Antibody recognition of a C-type lysozyme inhibitor domain

A glycine flanked by serines marks this site on a C-type lysozyme inhibitor domain-containing protein. Its loop lies beside strands bearing aromatic and basic residues.

Target sequence: MTKPILAAVLATALLAPTASHAVETSLQIQLGAQSDFERRTMVYDCATEAPVTVTYINAAPNFLALVPIAEQPEPLIFVSLISGSGVRYASGQWIWWSKGAEASLYDATLGEDAEPVLACSEVNNTP

Starting antibody Fv: VH: QVQLVQSGAEVKKPGASVKVSCKASGYTFTDDFTHWVRQAPGQGLEWIGYIYDGNGMTYYNQKFKNRVTMTRDTSTSTAYMELSRLRSEDTAVYYCARVDPSSKPFADGFAIWGQGTTLTVSS VL: DIQMTQSPSSLSASVGDRVTITCKASQSVSKGNVNWLNWYQQKPGKAPKLLIYAASRLASGVPSRFSGSGSGTDFTLTISPVQAEDFATYYCQQTSDPPWTFGAGTKLELK

Predicted starting complex, target first:
């Protein structure tokens, strides 16, 4: 039973306004002392040049996925949707759908018959 | 073959609680949701809520929010629904249901159903 | 909550007939270019059986005499031709907005 209950607290003190340096923006969100917090990193083979690494944050009632999207310098934050099958996460027009070892990225504007933009399988499911 | 097998019939008094089990086989239990639906005698179907069997994420129909708790045990591939503070109008057949494991991401119809668990709530 | 109104509540048909059952939602169940509407068949003493998902898609193993159509708020299940095993109660279900809700059912009886 693995149960990370730690809320990662990164205190970035934005100090005095003498910023000729590059500024890293961060946000610290204190999750309550709820029973379960889980951060799970999954590596997917999406038939792309490099594997796609997705971080899932499970902190009921909040369920997030950090998904790298082409042309974005940082992973986008996806928020879970109500779903009948598999977990759907949304960020703008993008849907990240995960079910078991499989995951897919969809452009939600293209309708139910569209091919996924990425079709992925978990890399670490080798026996 | 994919199967959902539910616990047996229950008879309860008003104010009691019931916990119904739903054991899954024939697919990877943690890959999807278990939904719960009930049907009062001679009536239609009513969705109670779901649990994602992989991480325990739940969503409850607001009608039941303060009386229902859904859990799962991944070591036994079993989902549970507990309904508390029972009333006579909770008399119904309770089903667990799942979407087809091979379904597309936008398909969310319940293709797999348990056999049903009859709950009778009477004085 | 989205209310689902089915009509008729019951109908009689003979084997070989074409029947239609309608389902009307109190608000649109079309989201993301998907019609979030399912159809089920239920026989007495049995769990429901999925017939149609996404308004018009046949579930696995369902005969092509079943078809679904519609969008937005108005949906239709068609059975043509009706077979002896089709006498049952039919339910529509929306999964657009929680709580997911079912119609009250349409009972198809042998004439």
């Amino acid at each position: 039973m693995t149960k990370p209950i730690l809320a990662a607290v990164l205190a970035t003190a934005l100090l005095a306004p003498t910023a000729s340096h590059a500024v890293e923006t961060s946000l610290q969100i204190q999750l309550g002392a709820q029973s379960d917090f889980e951060r799970r990193t999954m590596v997917y083979d999406c038939a792309t040049e490099a594997p796609v690494t997705v971080t899932y944050i499970n902190a009921a009632p909040n369920f997030l996925a950090l998904v790298p999207i082409a042309e974005q310098p940082e992973p986008l934050i996806f928020v879970s949707l109500i779903s009948g099958s598999g977990v759907r996460y949304a960020s703008g027009q993008w849907i990240w759908w995960s079910k078991g070892a499989e995951a897919s990225l969809y452009d939600a504007t293209l309708g139910e018959d569209a091919e996924p933009v990425l079709a992925c399988s978990e890399v670490n499911n080798t026996p | 073959q994919v199967q959902l097998v539910q616990s047996g019939a229950e008879v309860k008094k008003p104010g009691a609680s019931v916990k119904v089990s739903c054991k899954a086989s024939g697919y990877t239990f943690t890959d999807d949701f278990t939904h719960w639906v009930r049907q009062a005698p001679g009536q239609g179907l009513e969705w109670i809520g779901y649990i994602y069997d992989g991480n325990g994420m739940t969503y409850y129909n607001q009608k039941f929010k303060n009386r229902v708790t859904m859990t799962r045990d991944t070591s036994t591939s079993t989902a549970y629904m507990e309904l508390s503070r029972l009333r006579s109008e909770d008399t119904a057949v309770y089903y667990c249901a799942r979407v087809d494991p091979s379904s597309k991401p936008f398909a969310d119809g319940f293709a797999i159903w348990g056999q049903g668990t009859t709950l009778t709530v009477s004085s | 909550d989205i209310q689902m109104t089915q009509s008729p509540s019951s109908l009689s048909a003979s084997v070989g007939d074409r029947v239609t059952i309608t389902c009307k939602a109190s608000q649109s169940v079309s989201k993301g270019n998907v019609n979030w509407l399912n159809w089920y068949q239920q026989k007495p003493g049995k769990a429901p059986k999925l017939l149609i998902y996404a308004a018009s898609r046949l579930a696995s193993g369902v005969p092509s005499r079943f078809s679904g159509s519609g969008s937005g708020t108005d949906f239709t299940l068609t059975i043509s031709p009706v077979q002896a095993e089709d006498f049952a109660t039919y339910y529509c279900q929306q999964t657009s907005d929680p709580p997911w809700t079912f119609g009250a059912g349409t009972k198809l009886e042998l004439k």

Antibody residues are labelled heavy or light and numbered sequentially along each chain; all other residues belong to the target. Structures and binding effects alike are evaluated computationally, not measured. Each mutant is compared with the parent, the best design so far.

(1) The first mutant changes S to A at heavy position 103, K to G at heavy 104 and G to Y at light 32. The serine hydrogen-bonds to target K99, the lysine has no stable partner, and the glycine grazes A108. With these substitutions, predicted binding improves, and the mutant becomes the parent. Light Y32 lies against target L81, I95 and A108, while the new heavy residues make only glancing contact. Covering that nonpolar patch probably contributes.

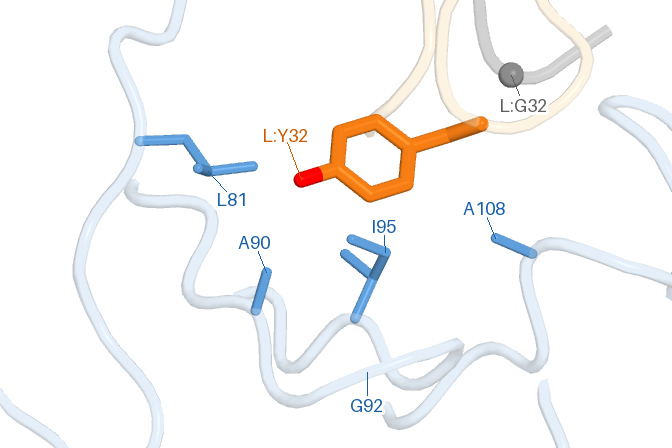
G to Y at light 32, with the old residue gray, the new orange, and target L81, I95 and A108 blue. Here and below, any dashes link polar atoms that lie close in one sampled model; the discussion ignores those that don't recur across predictions.

(2) This mutant changes D to Y at heavy position 32, F to S at heavy 33 and V to I at heavy 99. The original residues together contact target S83 through V87, and the aspartate forms a salt bridge with K99. Calculations indicate that the set strongly disfavors complex formation, so the parent stands. No reliable bound arrangement emerges, leaving the cause uncertain.

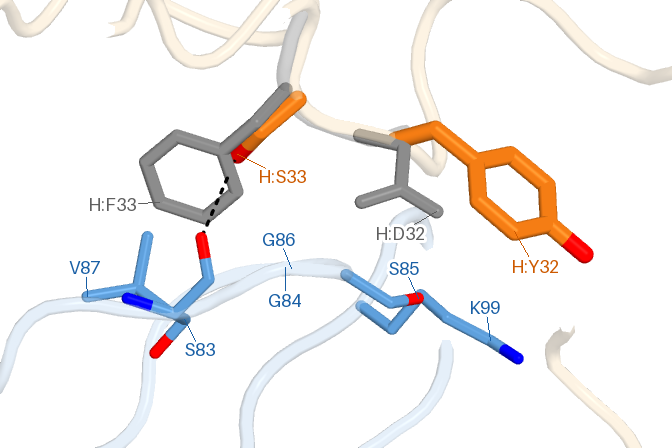
D to Y at heavy 32 and F to S at heavy 33, with target S83 through V87 and K99.

(3) The substitutions are F to Q at heavy position 33 and P to W at heavy 105. The phenylalanine rests on target S83, S85, G86 and V87; the proline touches W97 and Y106 and bonds through its backbone to R88. Taken together, they are predicted to favor binding greatly, and both are kept. Heavy Q33 hydrogen-bonds to the backbone of S83 and G86, while heavy W105 retains the proline's contacts and adds I95. An amide plausibly suits the exposed backbone, and an indole the hydrophobic strands.

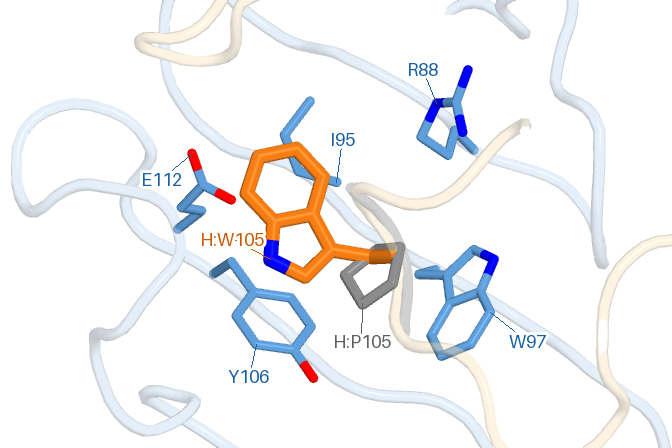
P to W at heavy 105, with target R88, I95, W97 and Y106.

(4) Here H to F at heavy position 35 accompanies A to D at heavy 107. The histidine bonds to the target G84 backbone, and the alanine brushes S85. With this pair, modelled binding improves, and both pass into the parent. Heavy F35 sits against G84, while heavy D107 only skims the loop. Heavy A103 gains a backbone bond to S85 and heavy W105 reaches E112, so the benefit may be indirect.

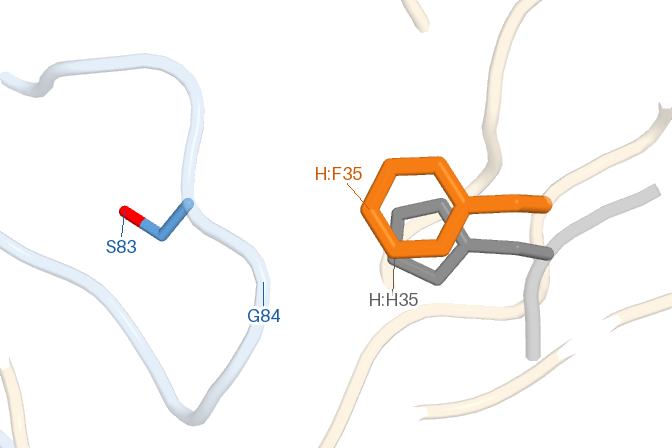
H to F at heavy 35, with target S83 and G84.

(5) This mutant changes Y to G at heavy position 50, which touches target I82, and V to F at heavy 99, which touches G84 and S85. Calculations indicate that the pair disfavors association, and it is dropped. Heavy G50 loses I82; heavy F99 extends to S83, but heavy Q33 loses its bond there. Lost nonpolar cover and crowding around the loop are both plausible causes.

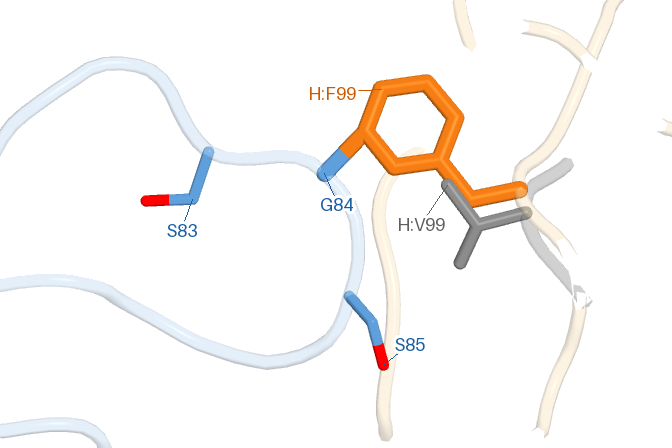
V to F at heavy 99, with target S83, G84 and S85.

(6) The substitutions are D to Q at heavy position 31 and R to H at light 57. The aspartate touches target K99, and the arginine forms salt bridges with E112 and D113. As a pair, they appear roughly neutral for predicted binding, and the parent stays. Heavy Q31 touches K99 and G100, and light H57 hydrogen-bonds to E112. The salt bridges may be worth little, or the new contacts may offset their loss.

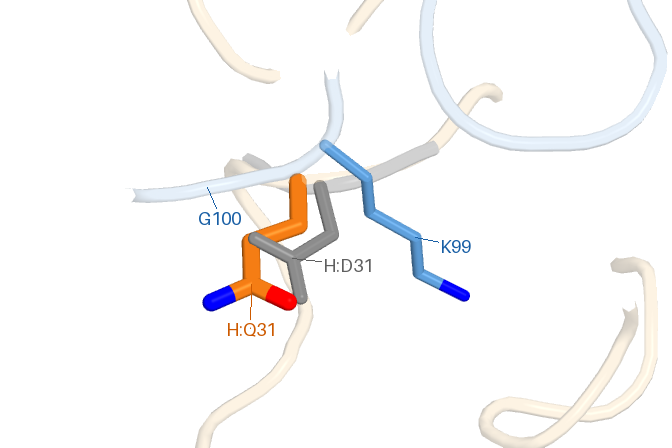
D to Q at heavy 31, with target K99 and G100.

(7) Here D to T at heavy position 32 joins V to W at heavy 99. The aspartate bonds to target S85 and G86 and pairs with K99; the valine lies against G84 and S85. With these substitutions, predicted binding weakens sharply, and neither is kept. Heavy T32 bonds to G84 and S85, and heavy W99 spreads to W97 and K99. The added contacts seemingly cannot repay the lost charge pair or the cost of fitting a bulky ring.

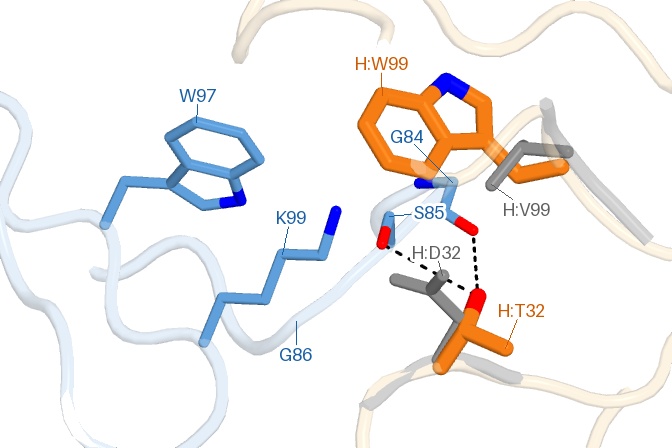
V to W at heavy 99 and D to T at heavy 32, with target G84, S85, W97 and K99.

(8) This mutant changes V to T at heavy position 99, Y to R at light 32 and W to N at light 100. The valine touches target G84 and S85, the tyrosine L81, A90, I95 and A108, and the tryptophan I82 and S83. Calculations indicate a much less favorable complex, so the parent remains. Heavy T99 and light R32 bond to the backbone of G84 and G92 respectively, but the arginine leaves L81 and light N100 scarcely reaches I82. Polar groups probably serve these nonpolar surfaces poorly.

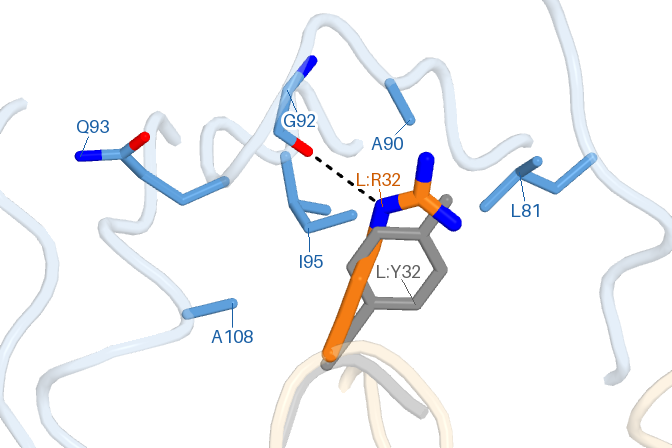
Y to R at light 32, with target L81, A90, G92, I95 and A108.

(9) The substitutions are W to P at heavy position 105, N to G at light 33 and W to Y at light 36. The heavy tryptophan covers target I95, W97, Y106 and E112, the asparagine bonds to the T109 backbone, and the light tryptophan leans on R88. Taken together, they appear to disfavor binding in the model and are discarded. Heavy P105 misses I95 and E112, the T109 bond disappears, and light Y36 only grazes R88. Each smaller residue may share the cost.

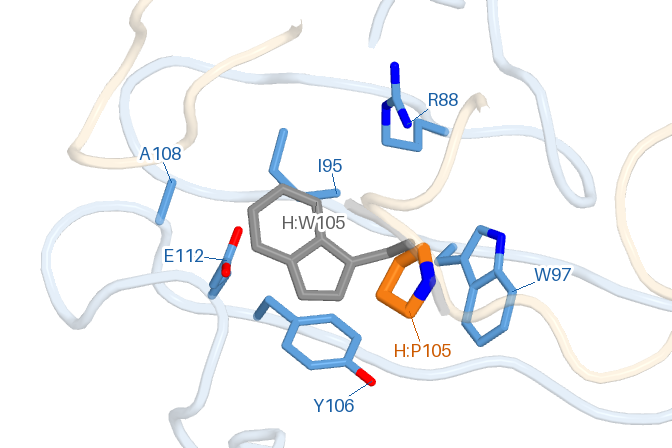
W to P at heavy 105, with target I95, W97, Y106 and E112.

(10) This mutant changes Y to A at heavy position 52, D to L at heavy 108 and W to M at light 36. The tyrosine touches target V87, the aspartate bonds to G84 and pairs with R88, and the tryptophan flanks R88. With this set, computed binding weakens, and the parent is retained. Heavy L108 touches S83 and R88 without the polar bonds, heavy A52 loses V87, and light M36 hardly meets R88. Depriving R88 of its countercharge and aromatic neighbor is one likely cost.

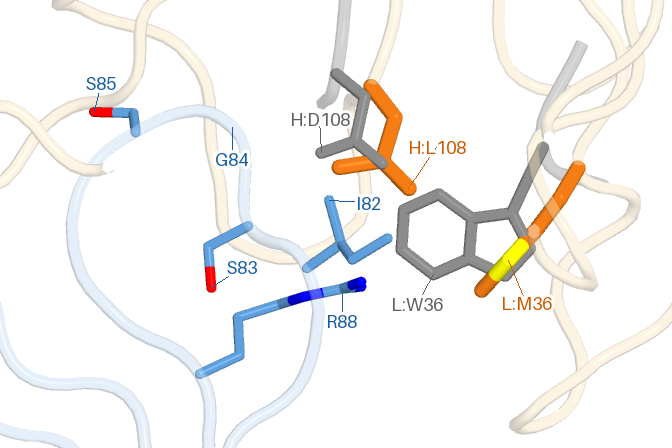
D to L at heavy 108 and W to M at light 36, with target S83, G84 and R88.

(11) The substitutions are F to Y at heavy position 35, G to H at heavy 104 and R to N at light 57. The phenylalanine contacts target G84, the glycine skims S85 and W97, and the arginine pairs with E112 and D113. Calculations indicate that the combination disfavors binding, and it is set aside. Heavy Y35 adds a bond to the S83 backbone, heavy H104 brushes W97, and light N57 bonds to E112. Since mutant 6 tolerates losing the same salt bridges, disturbance near the glycine loop may matter more.

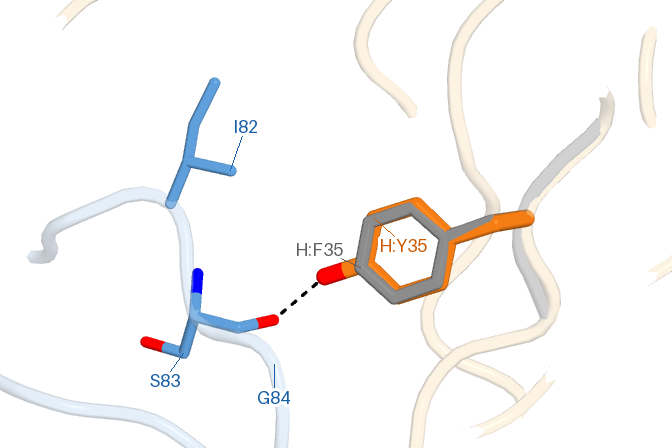
F to Y at heavy 35, with target I82, S83 and G84.

(12) Here D to E at heavy position 108 accompanies Y to R at light 32. The aspartate engages target G84 and R88, and the tyrosine covers the patch around I95. As a pair, they are predicted to disfavor binding strongly, and neither is adopted. Heavy E108 preserves the hydrogen bond and salt bridge, and light R32 still touches L81, I95 and A108. The contacts explain little, though burying a charge on this patch may be costly, as in mutant 8.

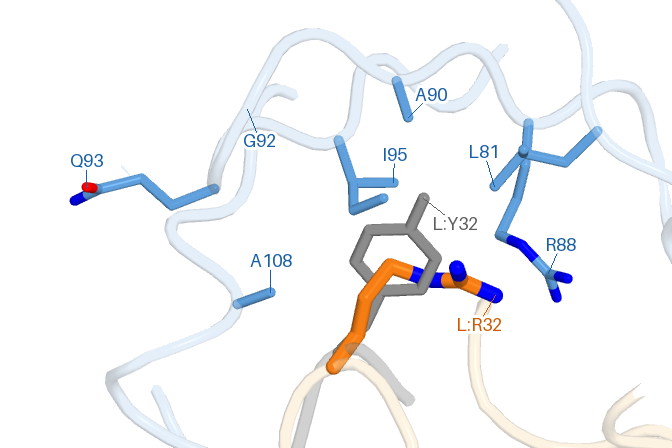
Y to R at light 32, with target L81, R88, I95 and A108.

(13) This mutant changes F to H at heavy position 35, which rests on target G84, and W to P at heavy 105, which spans I95, W97, Y106 and E112. With both substitutions, predicted binding declines, and the parent stands. Heavy H35 bonds to the G84 backbone, while heavy P105 loses I95 and E112. The hydrogen bond apparently does not make up for reduced packing.

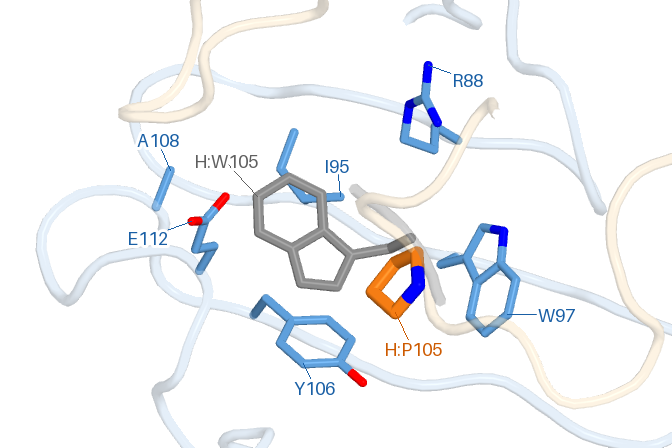
W to P at heavy 105, with target R88, I95, W97 and Y106.

(14) The substitutions are W to P at heavy position 105 and D to T at heavy 107. The tryptophan lies across target I95, W97, Y106 and E112, while the aspartate grazes G84 and S85. Calculations indicate that the pair disfavors complex formation, and it is dropped. Heavy T107 is just as peripheral, and heavy P105 again misses I95 and E112. The absent indole is the likelier cause, though it is never tested alone.

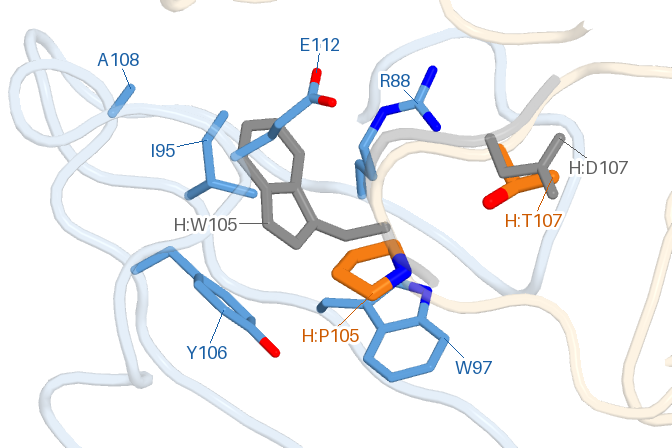
W to P at heavy 105 and D to T at heavy 107, with target I95, W97 and Y106.

(15) Here F to L at heavy position 106 joins Y to N at light 32. The phenylalanine touches target E112, and the tyrosine L81, A90, I95 and A108. Taken together, they appear to reduce modelled binding, leaving the parent in place. Heavy L106 keeps E112, but light N32 reaches only I95, and light N33 loses its T109 bond. Asparagine is probably too small and polar for the patch.

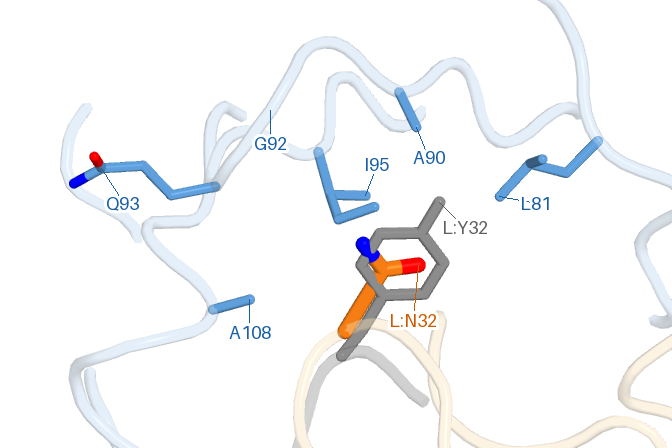
Y to N at light 32, with target L81, A90, I95 and A108.

(16) This mutant changes D to Y at heavy position 32 and W to Y at light 36. The aspartate bonds to target S85, G86 and K99, and the tryptophan lies against R88. With this pair, predicted binding weakens greatly, and neither is kept. Heavy Y32 merely rests on S85, and light Y36 has no lasting contact. Mutants 2 and 7 also replace this aspartate and fall steeply, suggesting that its polar network matters.

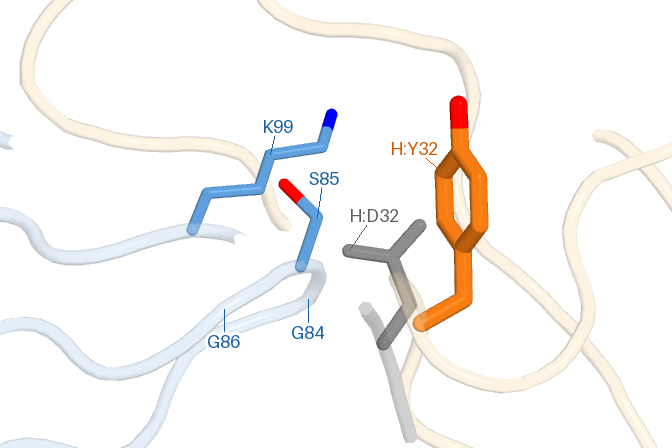
D to Y at heavy 32, with target S85, G86 and K99.

The best design overall is mutant 4, carrying heavy Q33, F35, A103, G104, W105 and D107 with light Y32. It is predicted to bind far better than the start, through a confidently modelled interface.

Final sequence: VH: QVQLVQSGAEVKKPGASVKVSCKASGYTFTDDQTFWVRQAPGQGLEWIGYIYDGNGMTYYNQKFKNRVTMTRDTSTSTAYMELSRLRSEDTAVYYCARVDPSAGWFDDGFAIWGQGTTLTVSS VL: DIQMTQSPSSLSASVGDRVTITCKASQSVSKYNVNWLNWYQQKPGKAPKLLIYAASRLASGVPSRFSGSGSGTDFTLTISPVQAEDFATYYCQQTSDPPWTFGAGTKLELK

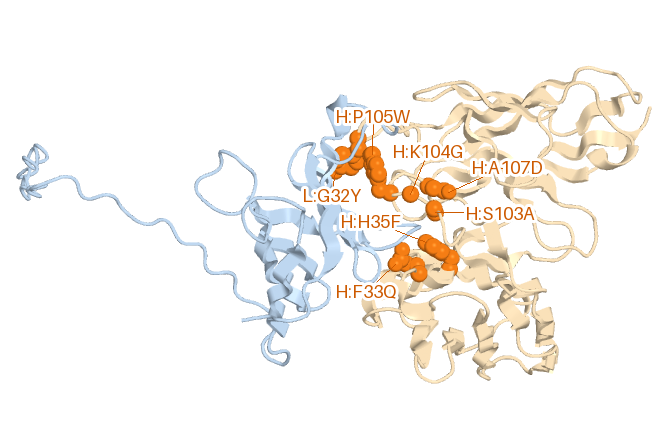
The final complex, with the target pale blue, the antibody pale orange and side chains that differ from the start as orange spheres.

The predictions favor polar partners around the target's S83 to G86 loop: glutamine at heavy 33 for its backbone, and aspartates at heavy 32 and 108 that also pair with K99 and R88. Heavy F35 and the compact heavy V99 supply close packing. Farther out they favor aromatic rings: heavy W105 over I95, W97 and Y106, light Y32 over the patch from L81 to A108, light W36 against R88, and heavy Y50 and light W100 around I82. They disfavor removing either aspartate, enlarging heavy 99, placing arginine at light 32 or shrinking those rings, even where new hydrogen bonds form. Because every mutant combines substitutions, each single-position preference remains an inference.